# Reshaping a minibinder against a Wallemia protein

The target is the manganese/iron superoxide dismutase C-terminal domain-containing protein from Wallemia.

Target sequence: MLRAGLSRLSGVRQYHSVPASKFNVDKGLAGFMSPKTLQIVSQQWQEGLLNRLNDLVRDTELENLSVVQTVINSATNRQNVLAFNYASEALNNSFFLSNLTQTSEPQDPRGYLVSQLEKSFGSLEGFKSQFGAAASALTGSGYVWLVSDSSRTLGIVTTYGAGTVLVRSRQQRGLWSNFSLDKAGMSSNSTLEKSGKPLSSPSHTTHASPAAHAPSQSREYSTLNQETRALAETGDVLTPLLCLSVSERCYMNDFGVWGREEYIKEFWKVVDWAKVEEAYSKLIAKRVHV

Starting minibinder: MKDITPFQFPSTLWSAIKKGNFPEDVREKLEEIYEALDAILMEKEPFDLVWSDEDYKIAGEFKKLAEENPDDPDLQELYRILFEKD

In silico complex, binder last:
């Protein structure tokens, strides 16, 4: 019934391009990014990532996938490392920018999100301090994330380079985490602790009753492979609510090569807390379904 | 259904469609289900991992397809992969 045949039409390809910016790029993000830096980060860098991704996936099984699907479907195959890296960096950068605002007034979070930040980090300022410390401690380029676990507990995690919170094998969890997953140890891994048992080894004798009890042998074996099973493996599902890119392209032109700490300080003035709060409210309203 | 994301579910369907052996009518329905989920996915914000009511409805269509074809080994394995807890 719901046939979205556009991906199947001759001549229709899912090539990735930079969407129209939500920002007036010529204005920058006051105090945080000059117009030049915002143009580099939101347009030049992003376009370069997506152009390179498009070239890599052309004429492959990945060609018609969304960026998010590319991240997921490429994460388990070492031959797709470059496609994963470009897709993941493009997605992370898009998420980083999507939670920023050009409003002239700084805003603090309010409502239930503030209560949960205070519960997890002691205070809003405690959260900002811990988040900033994680960002300062990153060696090289990476991202710092505010995440929610399946229990809706808030935490801070870090990733390096093209690392992502979206795929468990690529989270590259940093040294600094105020996240309770480690206290529970590997309990969230119980659903993933086994390599999936391959196809069932089914045959039992057809016995006792004759034909009515004897399914075809070919029907007892699936041809789906371990790669397919790996895509559905669950584990520490972390839902990102906010992230900060700590890449030199984001701060070097405006703050200098040693300006990361000043850059982090200015970040809090441009966070779109209303959007972050909306995302969290949607997440906590989710019902557990059968 | 497993605690998987609305991105993992269609990714797993896509992989199964490419690699599984399905009768033509089953394959066509799987592709329709995948395309419907992918269309919803393309409208989501980055990292929006929340299942919408429409996501659940379309996943229910897959569940019904699996129930209607109890003797298809790839479809039954796909159902186990997507729905059964370990």
């Amino acid at each position: 019934m719901l046939r979205a045949g556009l991906s199947r039409l001759s001549g229709v390809r899912q090539y990735h391009s930079v969407p129209a910016s939500k920002f007036n790029v010529d204005k920058g993000l006051a105090g945080f990014m000059s117009p030049k830096t915002l143009q580099i980060v939101s347009q030049q860098w992003q376009e370069g990532l997506l152009n390179r991704l498009n070239d890599l996936v052309r004429d492959t099984e990945l060609e018609n996938l969304s960026v998010v699907q590319t991240v997921i479907n490429s994460a388990t195959n070492r031959q797709n490392v470059l496609a994963f890296n470009y897709a993941s960096e493009a997605l992370n950068n898009s998420f980083f920018l999507s939670n920023l605002t050009q409003t002239s007034e700084p805003q603090d979070p309010r409502g239930y999100l503030v209560s949960q930040l205070e519960k997890s980090f002691g205070s809003l300022e405690g959260f900002k301090s811990q988040f900033g410390a994680a960002a300062s401690a990153l060696t090289g380029s990476g991202y710092v994330w505010l995440v929610s676990d399946s229990s809706r507990t808030l935490g801070i995690v870090t990733t390096y380079g093209a690392g992502t919170v979206l795929v468990r094998s690529r989270q590259q969890r940093g040294l600094w985490s105020n996240f309770s997953l480690d206290k529970a140890g590997m309990s969230s891994n119980s659903t993933l602790e086994k390599s999936g048992k391959p196809l069932s080894s089914p045959s039992h004798t057809t016995h006792a009753s004759p034909a009515a009890h004897a399914p075809s042998q070919s029907r007892e074996y699936s041809t789906l492979n371990q790669e397919t099973r790996a895509l559905a493996e669950t584990g520490d599902v972390l839902t990102p609510l906010l992230c900060l890119s700590v890449s030199e392209r984001c701060y070097m032109n405006d703050f200098g090569v040693w300006g990361r700490e000043e850059y982090i300080k200015e970040f809090w003035k441009v966070v779109d807390w209303a959007k972050v709060e909306e995302a969290y409210s949607k997440l906590i309203a989710k019902r557990v379904h059968v | 259904m497993k605690d998987i994301t609305p991105f993992q579910f269609p990714s797993t369907l896509w992989s199964a469609i490419k690699k599984g052996n399905f009768p033509e009518d089953v394959r066509e329905k799987l592709e329709e289900i995948y395309e419907a989920l992918d269309a919803i996915l393309m409208e989501k914000e980055p990292f929006d991992l929340v299942w919408s009511d429409e996501d659940y409805k379309i996943a229910g269509e897959f569940k019904k397809l699996a129930e209607e074809n109890p003797d298809d080994p790839d479809l039954q394995e796909l159902y186990r992969i997507l729905f059964e807890k370990d």

All the structures and binding outcomes here come from computation, and none has been measured.

## The N-terminal loop and the first helices

Problem: What does Gln8Glu, in the binder's helix 1, do in the opening round?

Solution: Computed binding goes up, and this design becomes the baseline for the next round. Gln8 hydrogen-bonds to the backbone of target Leu231 and Glu233, whereas the negatively charged Glu8 forms a salt bridge with target Arg168. Binder Asp3 also gains a backbone hydrogen bond to that arginine, so engaging it plausibly explains the gain.

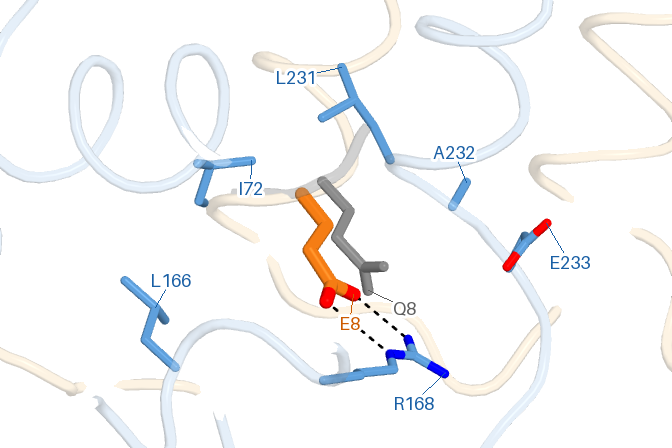
Gln8Glu, with the old side chain in gray, the new one in orange, and target residues including Arg168, Leu231 and Glu233 in blue. Only one of the repeated predictions is pictured each time, with dashes for its possible hydrogen bonds; the description keeps to bonds found in a majority of the models.

Problem: How does the binder fare with Asp3Phe + Ser11Phe, in its N-terminal loop and helix 1?

Solution: It is predicted to bind far worse, and the baseline stands. There, Asp3 bonds to target Arg168, while little Ser11 hydrogen-bonds to target Gln69 and Asn73 and rests against Ile72. A bulky ring may not fit that polar spot, but the variant cannot be placed reliably on the target, and neither substitution can be singled out.

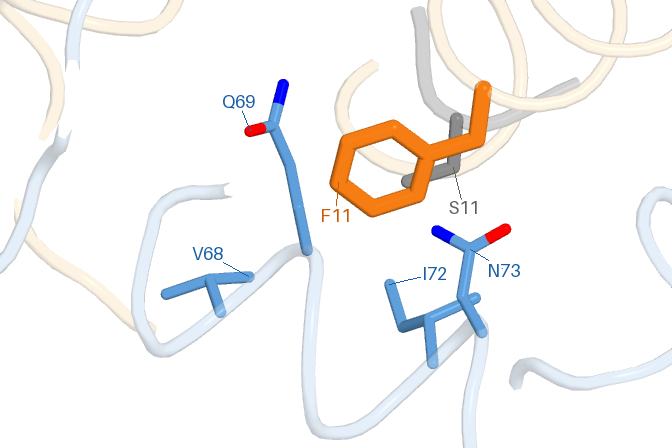
Ser11Phe with target Val68, Gln69, Ile72 and Asn73.

Problem: What follows from Glu8Leu + Leu41Tyr, in helices 1 and 2?

Solution: The modelled interaction gets weaker, so the pair is dropped. Uncharged Leu8 loses the salt bridge to target Arg168 and only grazes its surroundings. Tyr41 fails to keep Leu41's packing against target Val68 and Gln69, and the binder shifts, bringing its Arg80 near the similarly charged target Arg229. Any of these changes could contribute.

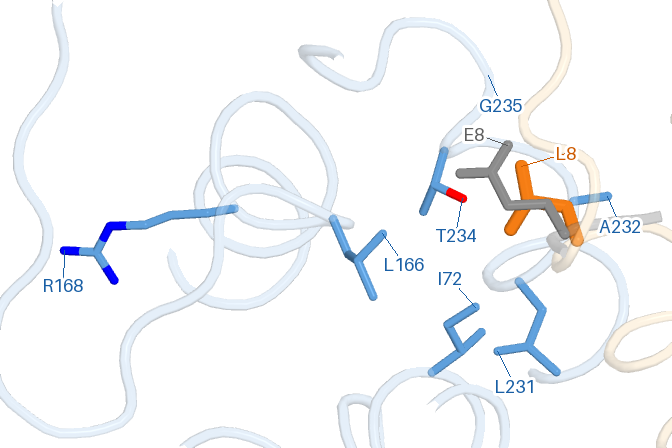
Glu8Leu with target residues including Ile72, Arg168 and Leu231.

## The central loop and the surrounding helices

Problem: What happens with Phe47Ile, in the central loop between binder helices 2 and 3?

Solution: Computed binding goes down sharply, and Phe47 stays. Its ring fills a hydrophobic pocket made of target Leu91, Phe95, Trp145, Val165, Leu166 and Pro240. The shorter, branched isoleucine no longer reaches Trp145, Val165 or Leu166, which suggests that the pocket needs size and shape as well as a nonpolar surface.

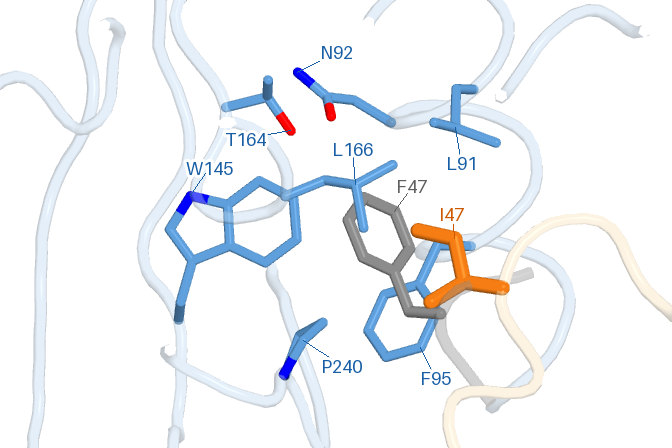
Phe47Ile with target residues including Leu91, Phe95, Trp145 and Pro240.

Problem: Where does Glu8Gln + Pro10Leu + Pro73Lys, spanning helices 1 and 4, take the design?

Solution: The combination is computed to be favorable and becomes the baseline. Gln8 trades the salt bridge for its original bonds to the target backbone. Leu10 nestles against target Gln69, which Pro10 only brushes, while Lys73 gives up Pro73's contact with target Tyr221.

Replacing prolines may also steady the helices. Since glutamate beat glutamine when position 8 changed alone, the proline replacements are a plausible source of the gain, but this round does not isolate them.

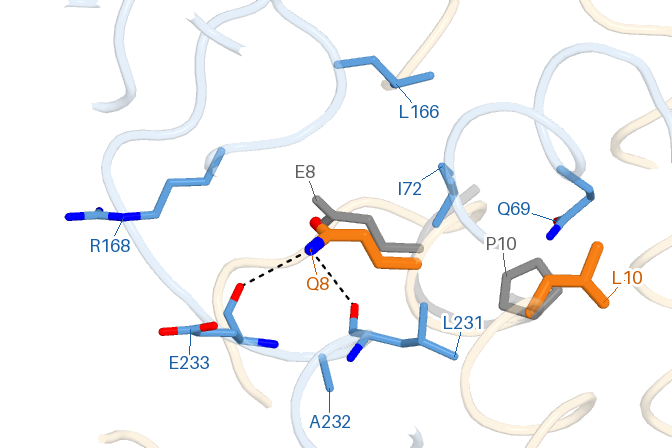
Glu8Gln + Pro10Leu with target residues including Gln69, Arg168, Leu231 and Glu233.

Problem: What is the effect of Lys19His, in helix 1?

Solution: Computed binding is about level, and the baseline keeps Lys19. Histidine replaces the salt bridge to target Glu227 with hydrogen bonds to Glu227 and Asn225, plus a backbone bond to target Thr223. Elsewhere, binder Asp53 loses its salt bridge with target Lys286. Gains and losses appear to cancel.

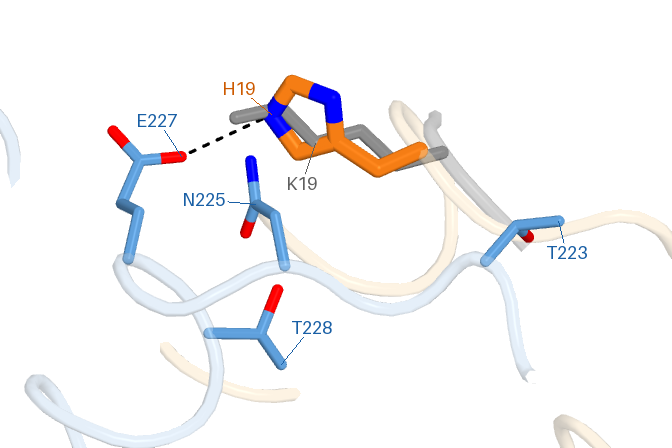
Lys19His with target Thr223, Asn225, Glu227 and Thr228.

Problem: How does Thr12Leu + Trp14Met, both in helix 1, compare with the baseline?

Solution: This variant is expected to be a weaker binder and is set aside. Leu12 extends Thr12's contact with target Ala232 to Thr228 and Leu231. However, Trp14's broad ring lies against target Glu61, Leu65 and Asn73, and the slimmer, flexible methionine finds no lasting partner. Losing that surface may outweigh the leucine's extra packing.

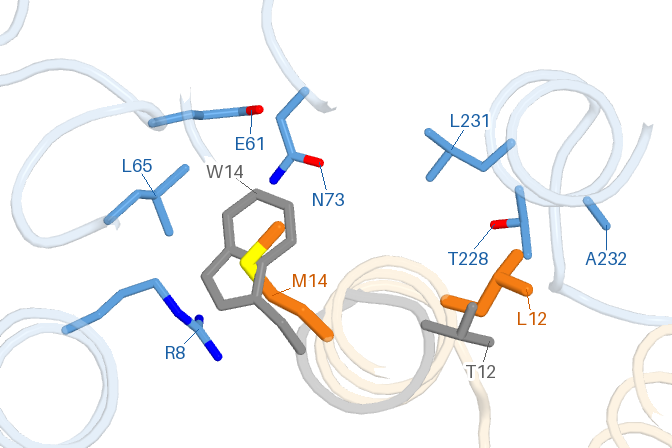
Thr12Leu + Trp14Met with target residues including Glu61, Leu65, Leu231 and Ala232.

Problem: What comes of Leu10Phe + Tyr56Phe, in helices 1 and 3?

Solution: The pair is computed to be unfavorable and is not kept. Phe10 meets target Gln69 as Leu10 does. Phe56 settles against target Val288 and Val290, where Tyr56 only skims Lys286 and Val290. These contacts offer no clear reason for the decline.

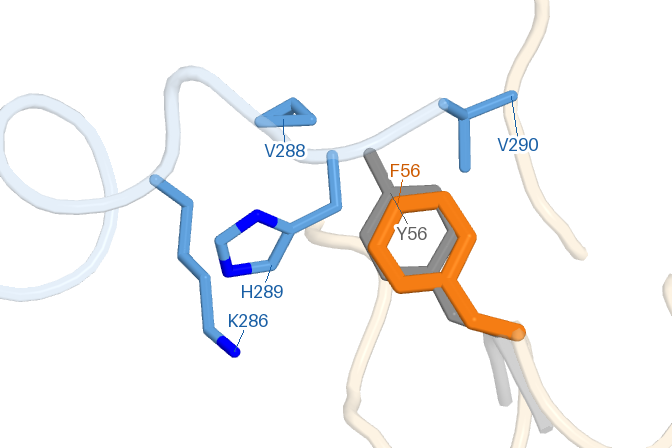
Tyr56Phe with target Lys286, Val288, His289 and Val290.

Problem: How does the design respond to Met42Gln, in helix 2?

Solution: The modelled interaction is essentially unchanged, and the baseline remains. Met42 makes only glancing contact with target Arg8, and Gln42 is similarly loose beside target Asn64 and Ser66. The position seems too peripheral for this change in polarity to matter.

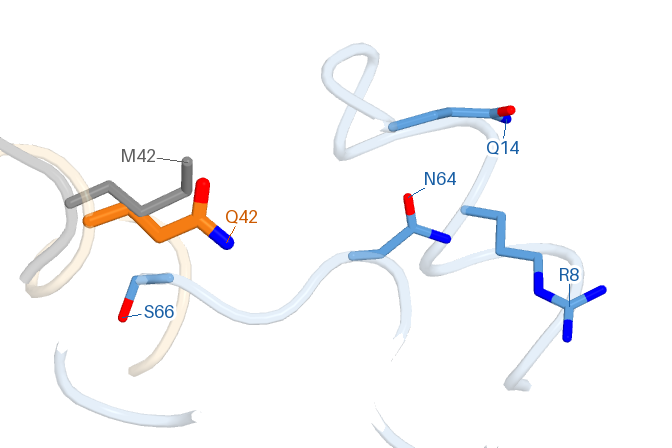
Met42Gln with target Arg8, Gln14, Asn64 and Ser66.

Problem: What does Ser11Val + Thr12Ile + Ser15Lys do along helix 1?

Solution: Computed binding goes down, and all three are discarded. Val11 and Ile12 add nonpolar contact, but valine cannot make serine's side-chain hydrogen bonds to target Gln69 and Asn73. Lys15 leaves target Thr228 for a salt bridge with Glu61 and a hydrogen bond to Asn73.

Binder Lys2, Ile4 and Gln8 also lose contacts along target Ala232 to Thr234. Larger side chains may disturb how this helix sits, even as they gain contacts of their own.

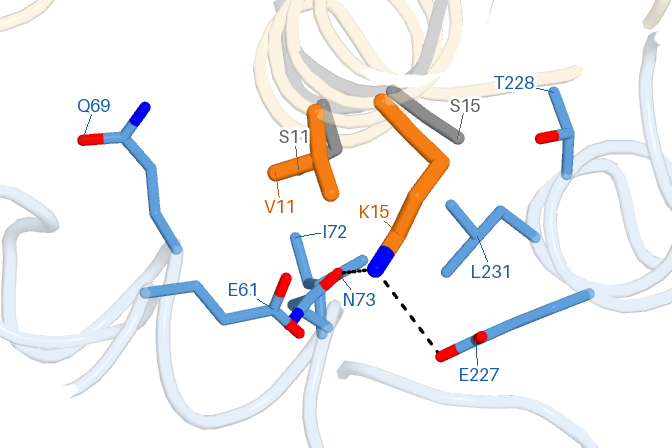
Ser11Val + Ser15Lys with target residues including Glu61, Gln69, Asn73 and Thr228.

Problem: What about Leu10Val + Glu45Asp + Asp86Ala, in helix 1, the central loop and the C-terminus?

Solution: The design is predicted to bind worse, leaving the baseline in place. Val10 still touches target Gln69, Asp45 preserves the salt bridge to target Lys275, and Ala86 loses only a faint contact with target Thr234. Binder Pro46 moves from target Phe95 toward Val68 and Leu91, perhaps to accommodate its shorter neighbor, but the cause is unclear.

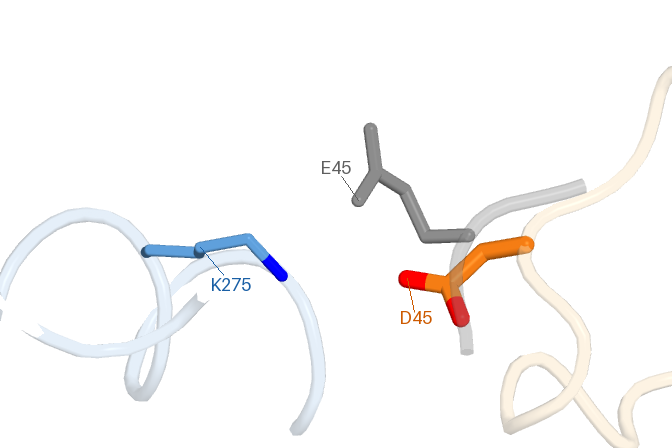
Glu45Asp with target Lys275.

Problem: What changes with Phe7Gln, in helix 1?

Solution: Predicted binding stays about the same, and Phe7 is retained. Both side chains lean on target Val68, so that contact apparently does not require an aromatic ring. Binder Pro46 loses target Phe95 here too, making that loss alone an unconvincing explanation for the previous round.

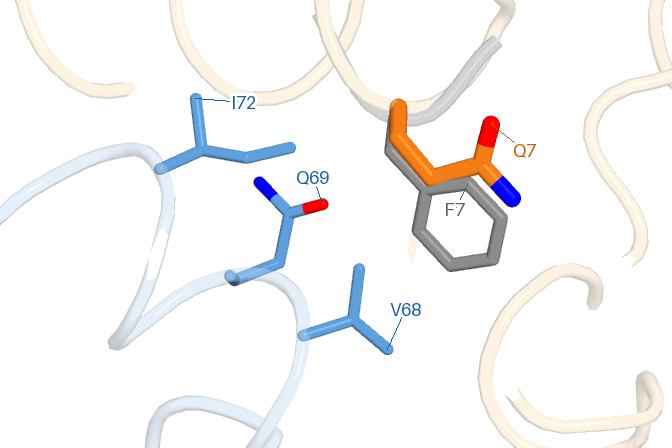
Phe7Gln with target Val68, Gln69 and Ile72.

## Helix 1 and the pocket around binder position 47

Problem: How does Ser11Val + Phe47Trp, in helix 1 and the central loop, turn out?

Solution: The modelled interaction gets weaker, and neither substitution is adopted. Val11 again exchanges hydrogen bonds to target Gln69 and Asn73 for packing. Trp47 keeps target Leu91 and Phe95 but contacts Ser94 and Ser98 in place of Trp145, Leu166 and Pro240. Its double ring may be too large for the pocket, though the valine could also be responsible.

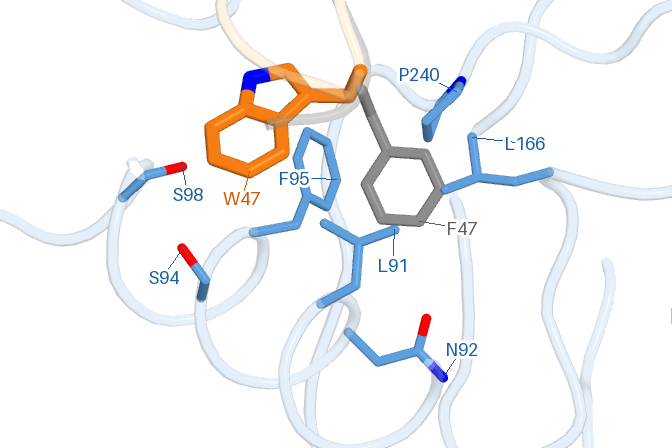
Phe47Trp with target residues including Leu91, Ser94, Phe95 and Ser98.

Problem: And how does Lys19Arg + Phe47Tyr, in the same two segments, turn out?

Solution: This design is expected to be a stronger binder and becomes the baseline. Tyr47 preserves phenylalanine's packing, while its hydroxyl allows hydrogen bonds to target Asn92 and Thr164. Arg19, with its broad charged tip, keeps the salt bridge to target Glu227 and adds another to Glu61. Both find new polar partners while holding their main contacts, so either or both may account for the gain.

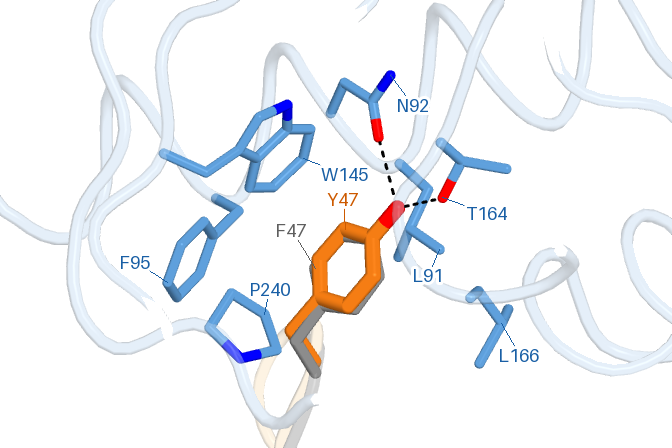
Phe47Tyr with target residues including Asn92, Phe95, Trp145 and Thr164.

## Contacts along the target's C-terminal region

Problem: What results from Gln8Thr + Gly20Trp, in binder helix 1 and the loop after it?

Solution: Computed binding holds roughly steady, so the baseline is unchanged. The shorter Thr8 touches target Ala232 but lacks Gln8's bonds to the target backbone. Trp20 lies against target Asn225 and Thr228 and hydrogen-bonds to the latter, whereas glycine hardly engages the target. The binder shifts, and the new contacts may offset those lost.

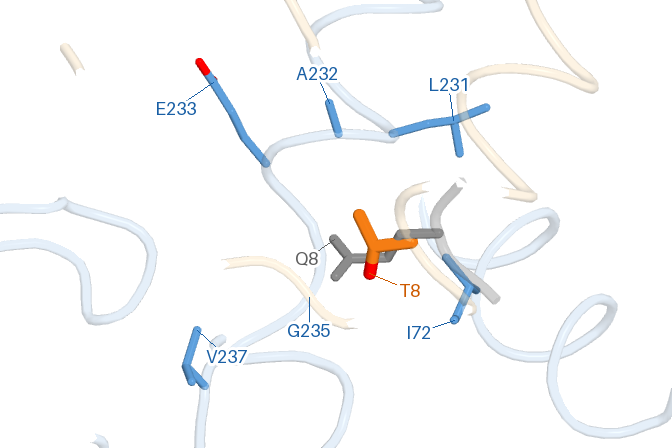
Gln8Thr with target residues including Leu231, Ala232 and Glu233.

Problem: What is the effect of Ile4Tyr + Ala39Tyr + Val50Asp, in the N-terminal loop, helix 2 and the central loop?

Solution: The set is computed to be unfavorable and is not carried forward. Tyr4 loosens Ile4's contact with target Ala232, and position 39 has no stable target partner either way. Val50 sits against target Lys282, Leu283 and Lys286, of which Asp50 keeps only Leu283.

An acid might seem a natural match for those lysines, yet no salt bridge appears; they may offer mainly their nonpolar stems at this spot. Binder Gln8 also loses its bonds to the target backbone, so the cause may be shared.

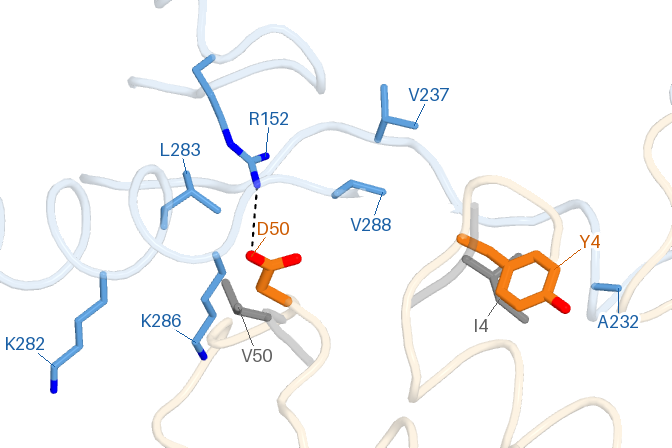
Val50Asp + Ile4Tyr with target residues including Ala232, Lys282, Leu283 and Lys286.

## The whole interface

The best design carries Pro10Leu + Lys19Arg + Phe47Tyr + Pro73Lys, with position 8 back at glutamine. It is predicted to bind far better than the starting minibinder, and its interface is modelled with confidence.

Final sequence: MKDITPFQFLSTLWSAIKRGNFPEDVREKLEEIYEALDAILMEKEPYDLVWSDEDYKIAGEFKKLAEENPDDKDLQELYRILFEKD

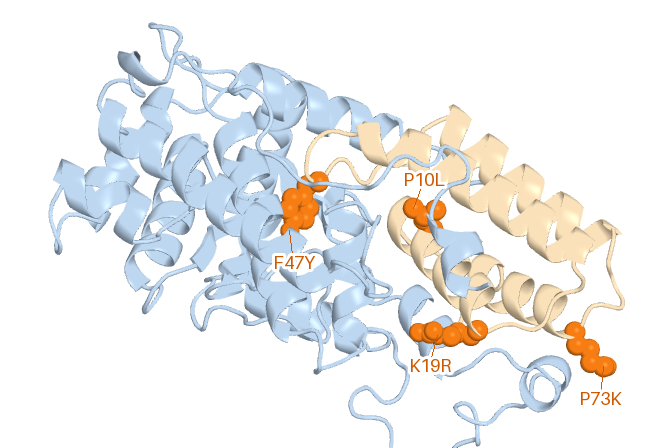
The final complex, with the target in pale blue, the binder in pale orange, and side chains that differ from the start as orange spheres.

In the central loop, the predictions favor a single aromatic ring at binder position 47, with tyrosine both filling the pocket and reaching target Asn92 and Thr164. Isoleucine is strongly disfavored, and tryptophan is doubtful. Around that ring, the favored design keeps nonpolar Val50 and the acids Glu45 and Asp48, which pair with target Lys275 and Lys282.

Along helix 1, the predictions favor small polar residues at 11, 12 and 15, leucine at 10, tryptophan at 14 and arginine at 19, although this evidence comes from combined substitutions. Position 8 suits glutamine or glutamate, each of which finds a polar partner. On helix 4, binder Asp74 hydrogen-bonds to target Ser222 and Thr223, and binder Glu77 pairs with target Arg219 and Arg229, but no round varies either one.

Binder positions 7 and 42 each tolerate glutamine. Elsewhere, the predictions argue against underfilling the pocket, enlarging the small residues of helix 1, trading their hydrogen bonds for nonpolar bulk, or adding a charge merely because an opposite one lies nearby.